# Substitutions in a minibinder against a bacterial DUF779 protein

A tryptophan on a helix of the target, a bacterial DUF779 domain-containing protein, is the landmark of this binding site. Two helices of a 68-residue minibinder meet over its ring and extend across the neighboring strands and loops. All structures and binding effects described here come from computation, not measurement.

Target sequence: MVETLSILKPGPIEEFPDLVYVLKHPGTGRYGCFCHDGVHGLACFSTEGGAFRFSEWIDLSGMQSLEMSFDEAREVAKGRPMPVVALMLLDSIREPKVHFVR

Starting binder sequence: NLEKEKEMYMKEVKKIIPKRPGAKAILKFFESLLSTAIEMGASLKRVYKSFLKHLDYIAKELEREANN

Computed backbone of the complex, before any changes:
């Protein structure tokens, strides 16, 4: 009865595309992040155009978009220092999708 | 100091957007942008100015999302 031992209530699995774009500054190596509702995440986008539009809004000029797999993005997020704990799909800026990487 | 600066810019934007549809969503998004800037070590002043430059686009995008 493994399911009955789970008083931990994981949320619905957020569906991410197989390929995402992230923003990275080529000079510093910093990745674009987003803080939403107290959750800090690696900013991800399903399209390159979305990534560039977001970078203009937050004045992150000089950032590159990098296409990578969902699994690669998870590894990038895991390598970020605290407080980054998730991937955030910012295709919706009102309600970003969140995938925790711990 | 950065949190005080963030609250200053939040107050400035509140003065501007009460007359816009979806003001609550706009303010929530702007707060997220400033919090992100603090985390990334970016200039809050530059983020504020860029937000103002793109305010019409951002407001329309948030309105479009609300209708989905």
């Amino acid at each position: 009865m493994v399911e009955t031992l789970s008083i931990l209530k994981p949320g619905p699995i957020e569906e991410f595309p197989d390929l995402v774009y992230v923003l990275k500054h080529p000079g510093t190596g910093r990745y674009g992040c987003f803080c939403h509702d107290g959750v800090h995440g690696l900013a991800c986008f399903s399209t390159e155009g979305g990534a560039f539009r977001f970078s203009e809004w937050i004045d992150l000029s000089g950032m590159q978009s990098l296409e990578m797999s969902f699994d690669e993005a998870r590894e990038v997020a895991k390598g970020r220092p605290m407080p980054v704990v998730a991937l955030m799909l910012l295709d919706s800026i009102r309600e970003p999708k969140v995938h925790f990487v711990r | 100091n950065l949190e005080k600066e963030k609250e200053m810019y939040m107050k400035e934007v509140k003065k501007i957007i009460p007359k816009r549809p979806g003001a609550k969503a706009i303010l929530k998004f702007f707060e997220s942008l400033l919090s992100t800037a603090i985390e990334m070590g970016a200039s809050l002043k530059r983020v504020y100015k860029s937000f103002l430059k793109h305010l019409d686009y951002i407001a329309k995008e948030l309105e479009r999302e609300a209708n989905n």

That tryptophan is target Trp57. Binder helix 3 runs past it and reaches the target loop at Ser92, Ile93 and Arg94, while binder helix 2 lies along the strand carrying target Phe34 and Cys35. Each step makes one substitution in the best design so far and is compared with that design.

## Step 1: Ser50→Thr

Ser50→Thr, in binder helix 3, leaves predicted affinity about the same. Serine hydrogen-bonds to the backbone of target Glu56 and Trp57 and touches Asp59. Threonine instead rests against target Trp57, while binder Tyr57 picks up a contact with target Arg53. The new packing may offset the lost hydrogen bonds. Serine stays.

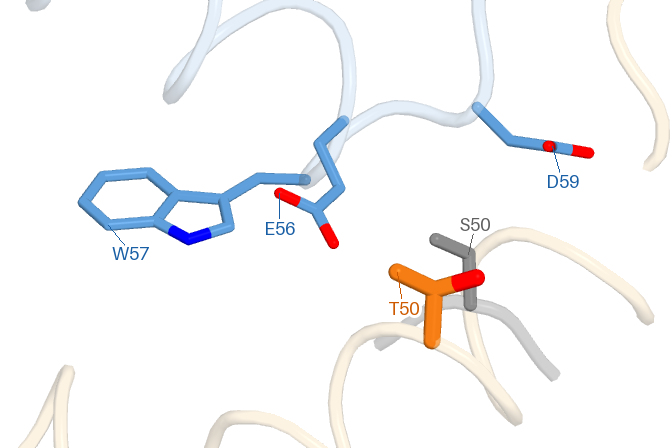
Ser50→Thr beside target Glu56, Trp57 and Asp59, with the old side chain gray, the new one orange and target residues blue. These views use one predicted model apiece and draw its polar contacts as dashes; a bond that most other predictions lack is treated as absent in the text.

## Step 2: Phe29→Trp

With Phe29→Trp in helix 2, the binder ranks about where it did. Either ring contacts target Phe34, Trp57 and Ile93, with a few contacts shifting elsewhere. This hydrophobic patch seems to accept a larger aromatic without rewarding it, and phenylalanine is kept.

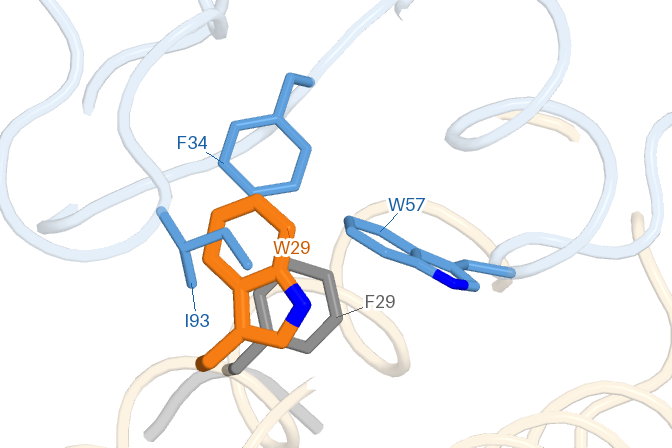
Phe29→Trp with target Phe34, Trp57 and Ile93.

## Step 3: Met40→Trp

Met40→Trp, also in binder helix 2, is computed to be roughly neutral. Tryptophan preserves methionine's backbone hydrogen bond to target Arg30 and its packing against Gly32 and Leu60, and it spreads onto target Arg30, Tyr31 and Met63. The contacts do not explain why this wider footprint earns nothing. Methionine remains.

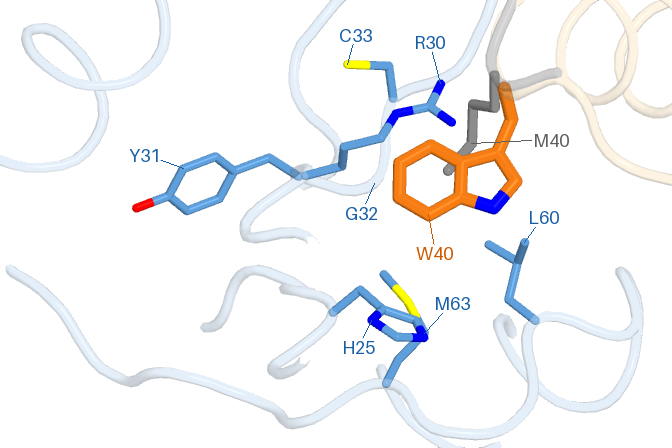
Met40→Trp among target residues including Arg30, Tyr31, Gly32, Leu60 and Met63.

## Step 4: Glu65→Tyr

Predicted affinity is lower with Glu65→Tyr in binder helix 3. Glutamate hydrogen-bonds to target Ser92 and to the backbone of Ile93 and Arg94, an arrangement well suited to a carboxylate. The tyrosine variant cannot be placed reliably on the target, so the loss of that network is only a likely explanation. Glutamate stays.

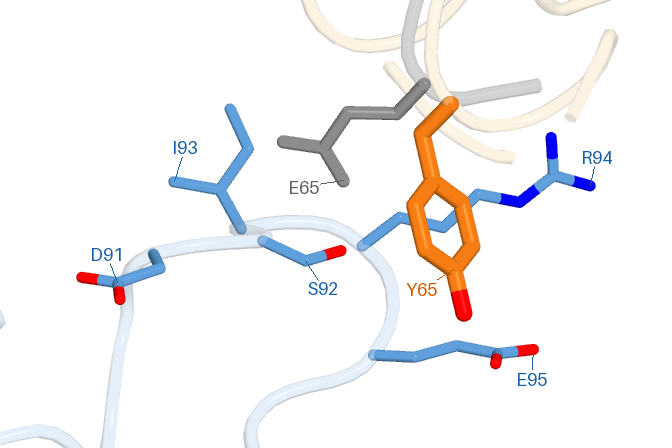
Glu65→Tyr by the target loop from Asp91 to Glu95.

## Step 5: Glu39→Asp

Shortening an acid in binder helix 2, Glu39→Asp, makes little difference to the ranking. Glutamate both hydrogen-bonds to target His40 and leans against it. Aspartate keeps the bond, loses the packing and adds a backbone hydrogen bond to target Arg30. The trade appears even and is not carried forward.

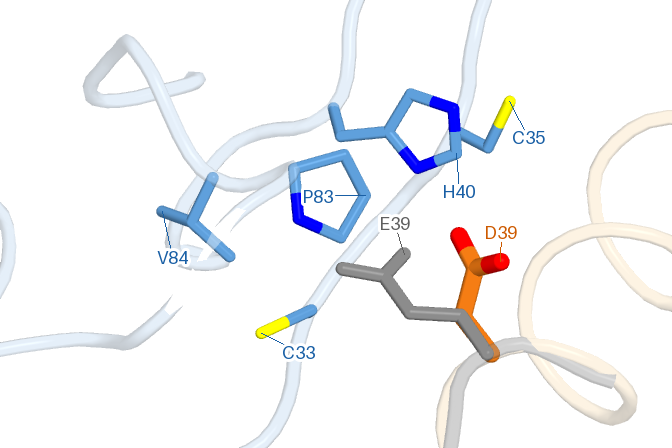
Glu39→Asp near target Cys33, Cys35, His40 and Pro83.

## Step 6: Ser35→Asn

The Ser35→Asn variant is expected to bind about as strongly as the best design so far. At this position in binder helix 2, both small polar residues simply touch target Cys35, and the amide finds no new partner. The starting sequence remains the reference.

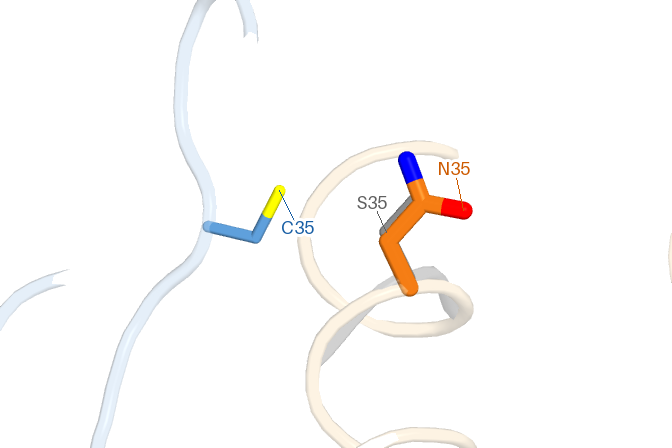
Ser35→Asn next to target Cys35.

## Step 7: Tyr57→Glu

Tyr57→Glu, in binder helix 3, gives much higher predicted affinity. The tyrosine has no consistent contact with the target, whereas glutamate hydrogen-bonds to target Trp57 and lies against it. One turn along the helix, binder Glu61 also gains packing and a salt bridge with target Arg53. The benefit plausibly comes from both the direct bond and the newly engaged neighbor. This substitution is carried forward.

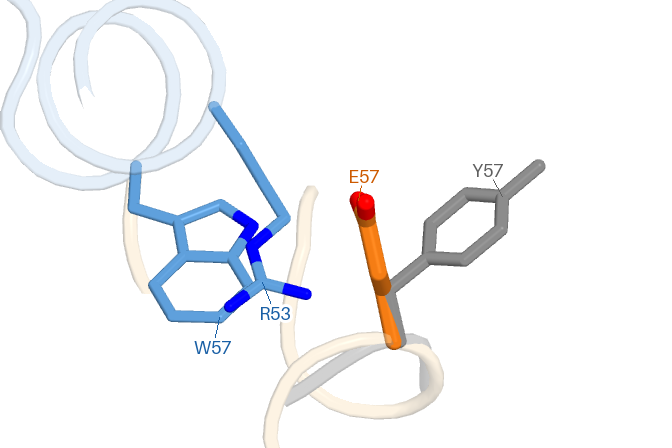
Binder Tyr57→Glu with target Arg53 and Trp57.

## Step 8: His54→Phe

His54→Phe ranks far worse than the design that now carries Glu57. The histidine, in binder helix 3, sits against target Glu56 and Trp57. No dependable binding geometry emerges for the variant, so its contacts offer no explanation. Histidine's smaller size or its polarity may matter here, and it is retained.

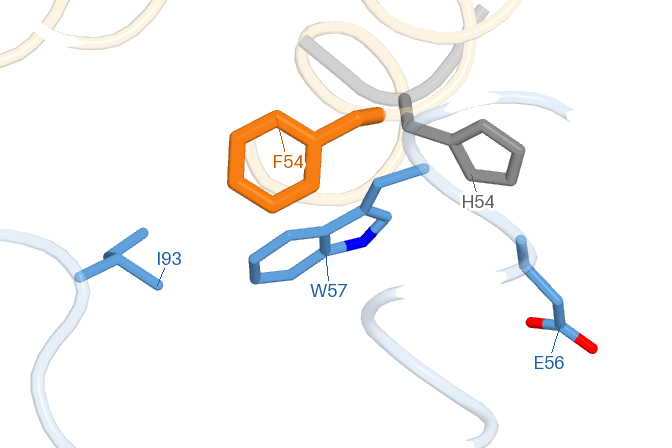
His54→Phe, with the variant overlaid on the earlier design's pose, beside target Glu56, Trp57 and Ile93.

## Step 9: Glu39→Leu

Glu39→Leu is expected to make a stronger binder. In the best design so far, this helix 2 glutamate touches target His40 and Pro83 without a hydrogen bond, and leucine has the same partners. A nonpolar side chain probably fits against these rings without the cost of stripping water from a charge. That would also fit aspartate, another acid, bringing no gain in step 5. Leucine is kept alongside Glu57.

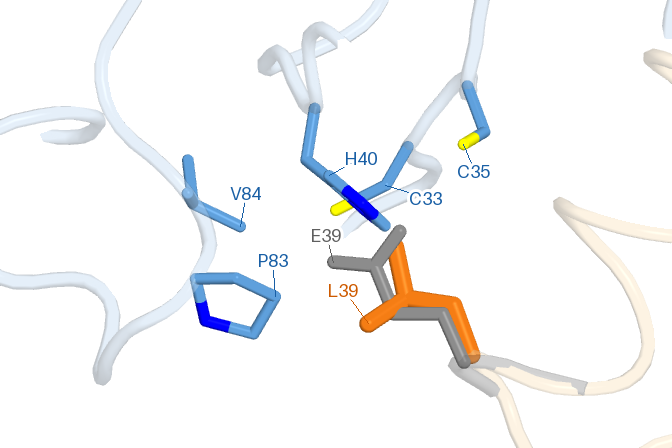
Glu39→Leu near target Cys33, Cys35, His40 and Pro83.

## Step 10: Ile58→Leu

Ile58→Leu, in binder helix 3, is computed to be strongly unfavorable. Isoleucine presses against target Trp57, but leucine contacts target Ile93 instead. Binder Ser50 loses its hydrogen bond to the Trp57 backbone, and binder Glu57 loses both its bond and its packing with that residue. Moving one methyl branch apparently unsettles the whole cluster around the tryptophan, and new contacts elsewhere, including one from binder Leu33, do not compensate. Isoleucine stays.

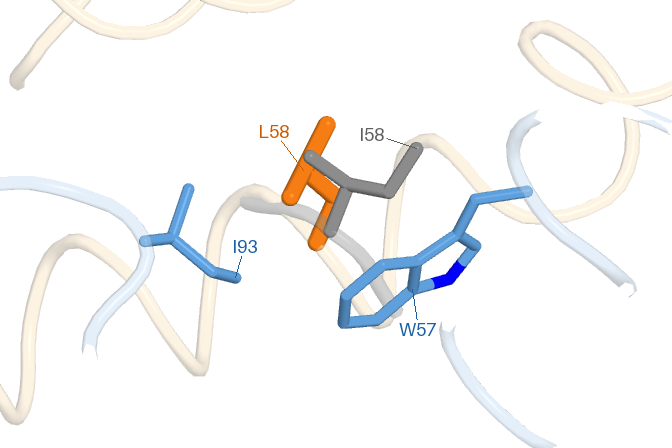
Binder Ile58→Leu with target Trp57 and Ile93.

## Step 11: Thr36→Val

The binder ranks worse with Thr36→Val in helix 2. Threonine touches target Phe34 and hydrogen-bonds to the backbone of Cys35. Valine has a similar shape and contacts target Cys33, Phe34 and Cys35, but it lacks the hydroxyl. The missing bond is the likely cost, although binder Ser35 and Met40 also lose contact with target Cys35 and Leu60, respectively. Threonine is retained.

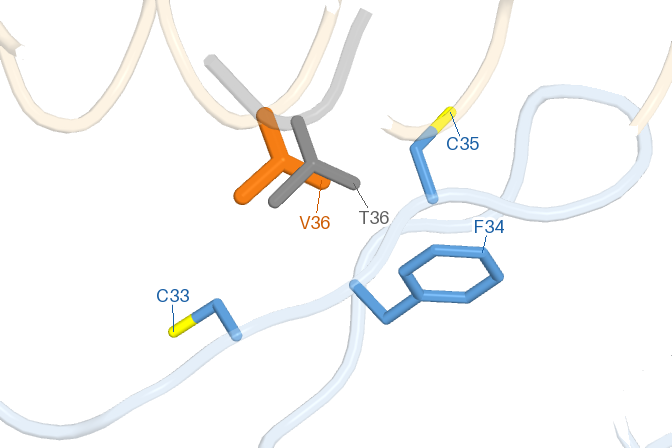
Thr36→Val along target Cys33, Phe34 and Cys35.

## Step 12: Glu65→Tyr

Repeated in the binder carrying Glu57 and Leu39, Glu65→Tyr gives much lower predicted affinity. This time the tyrosine can be placed: it hydrogen-bonds to the backbone of target Asp91 and touches Asp91 and Ser92. Glutamate's bonds to target Ser92, Ile93 and Arg94 are gone, suggesting that a phenol cannot hold this loop as the carboxylate does. Glutamate again stays.

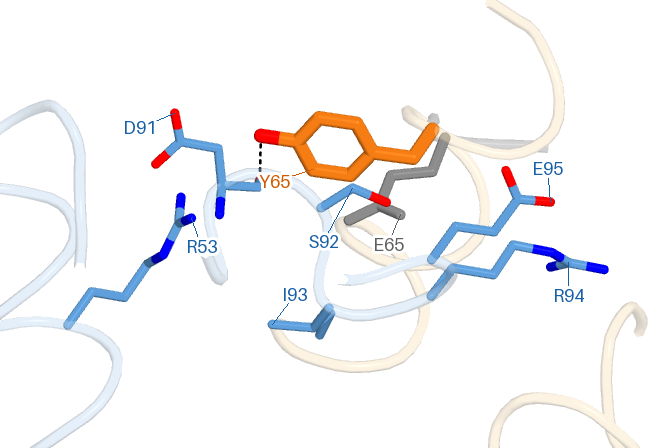
Glu65→Tyr with target Arg53 and the loop from Asp91 to Glu95.

## Step 13: Ala42→Ile

Ala42→Ile, in the loop between binder helices 2 and 3, is computed to be favorable. Alanine makes no lasting target contact, while isoleucine reaches target Leu60. Binder Arg46 also gains a hydrogen bond to the backbone of target Asp59. The larger aliphatic group probably extends the hydrophobic edge of the interface, and it joins the best design so far.

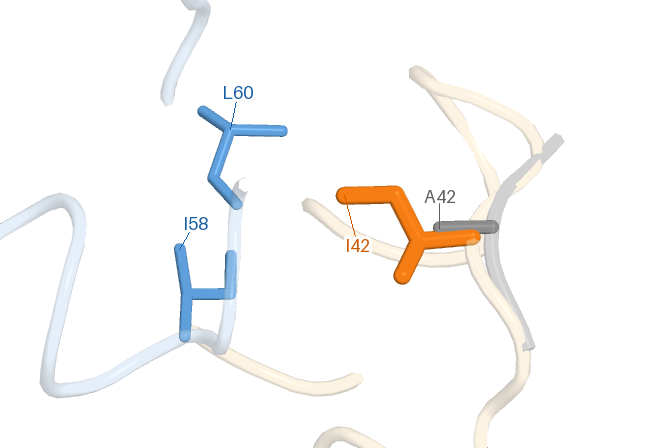
Ala42→Ile beside target Ile58 and Leu60.

## Step 14: Glu65→Gln

Predicted affinity is essentially unchanged by Glu65→Gln in the binder. Glutamine keeps the hydrogen bonds to target Ser92 and the backbone of Ile93 and Arg94, adds one to the Asp91 backbone, and no longer packs against Arg94. Together with the tyrosine results, this suggests that hydrogen-bond geometry matters more here than charge. The design keeps glutamate.

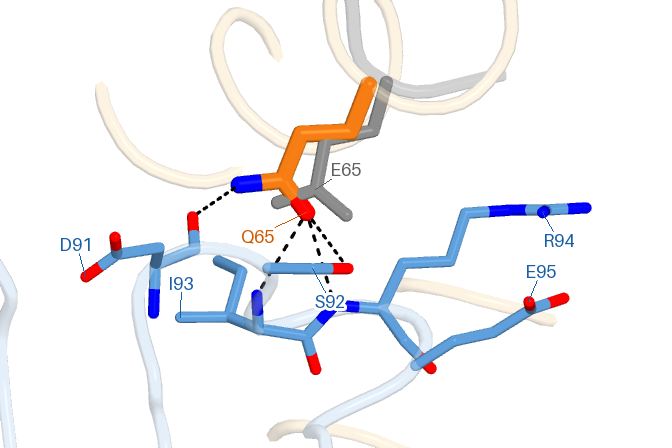
Glu65→Gln by the target loop from Asp91 to Glu95.

## Step 15: Glu61→Asp

A weaker binder is expected from Glu61→Asp in helix 3. Glutamate forms a salt bridge with target Arg53 while lying against Arg53, Trp57 and Ile93. Aspartate keeps the salt bridge but none of that packing, so the extra methylene appears to supply something that charge alone does not. The longer acid stays.

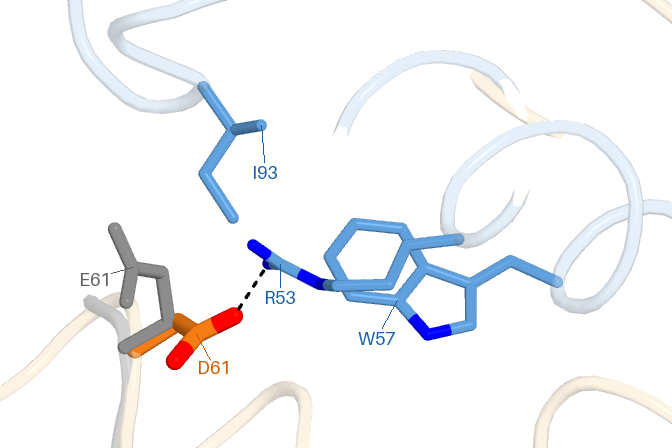
Glu61→Asp with target Arg53, Trp57 and Ile93.

## Step 16: Glu57→Phe

Glu57→Phe, in binder helix 3, ranks far worse. The hydrogen bond and packing with target Trp57 disappear, and phenylalanine finds no stable contact of its own. Binder Glu61 also loses its salt bridge and packing with target Arg53. This mirrors step 7, as neither aromatic residue supports the polar arrangement seen with glutamate. Glu57 is kept.

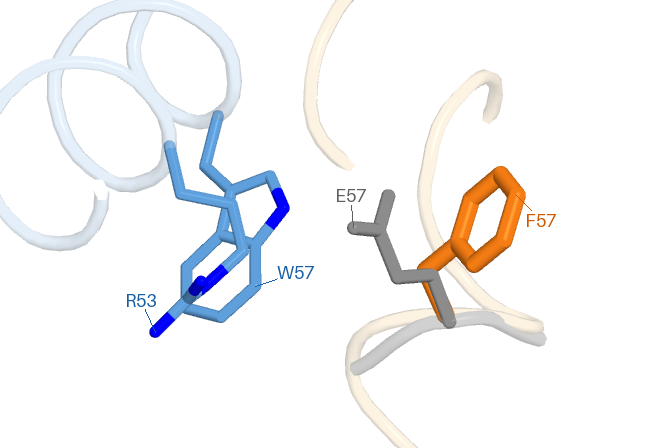
Binder Glu57→Phe with target Arg53 and Trp57.

## The resulting design: Glu39→Leu + Ala42→Ile + Tyr57→Glu

The best design overall carries Glu39→Leu + Ala42→Ile + Tyr57→Glu. It ranks far better than the start, and its interface is predicted with confidence.

Final binder sequence: NLEKEKEMYMKEVKKIIPKRPGAKAILKFFESLLSTAILMGISLKRVYKSFLKHLDEIAKELEREANN

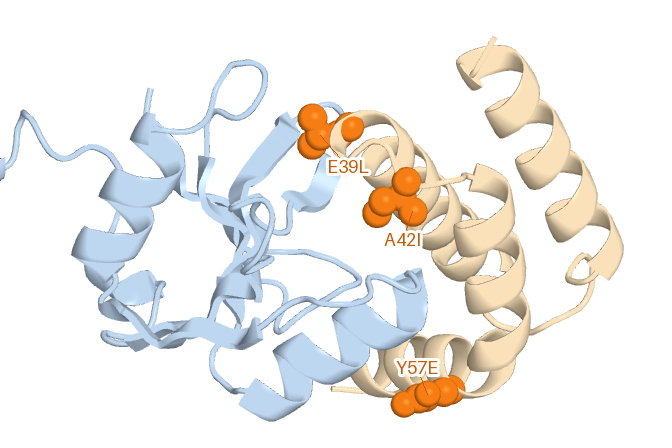
The whole final complex, with the target pale blue, the binder pale orange and the side chains that differ from the start as orange spheres.

## What this target wants from a binder

The predictions favor a closely fitted cluster around target Trp57, built from binder His54, Glu57, Ile58 and Glu61. Position 57 does best with a hydrogen-bonding glutamate, position 58 with isoleucine's β-branched shape, and position 61 with an acid long enough to pack while pairing with target Arg53.

On either side, they favor polar groups that meet the target backbone: a hydroxyl at binder position 36 for Cys35, and glutamate or glutamine at 65 for the loop from Ser92 to Arg94. Aliphatic side chains are preferred at binder position 39, against target His40 and Pro83, and at 42, against target Leu60.

Tryptophan at binder position 29 or 40 brings no predicted gain, nor do the small polar swaps at 35 and 50. The predictions argue against phenylalanine at 54, phenylalanine or tyrosine at 57, and tyrosine at 65. They also disfavor Thr36→Val, Ile58→Leu and Glu61→Asp, which look conservative but each give up a specific hydrogen bond or packing contact.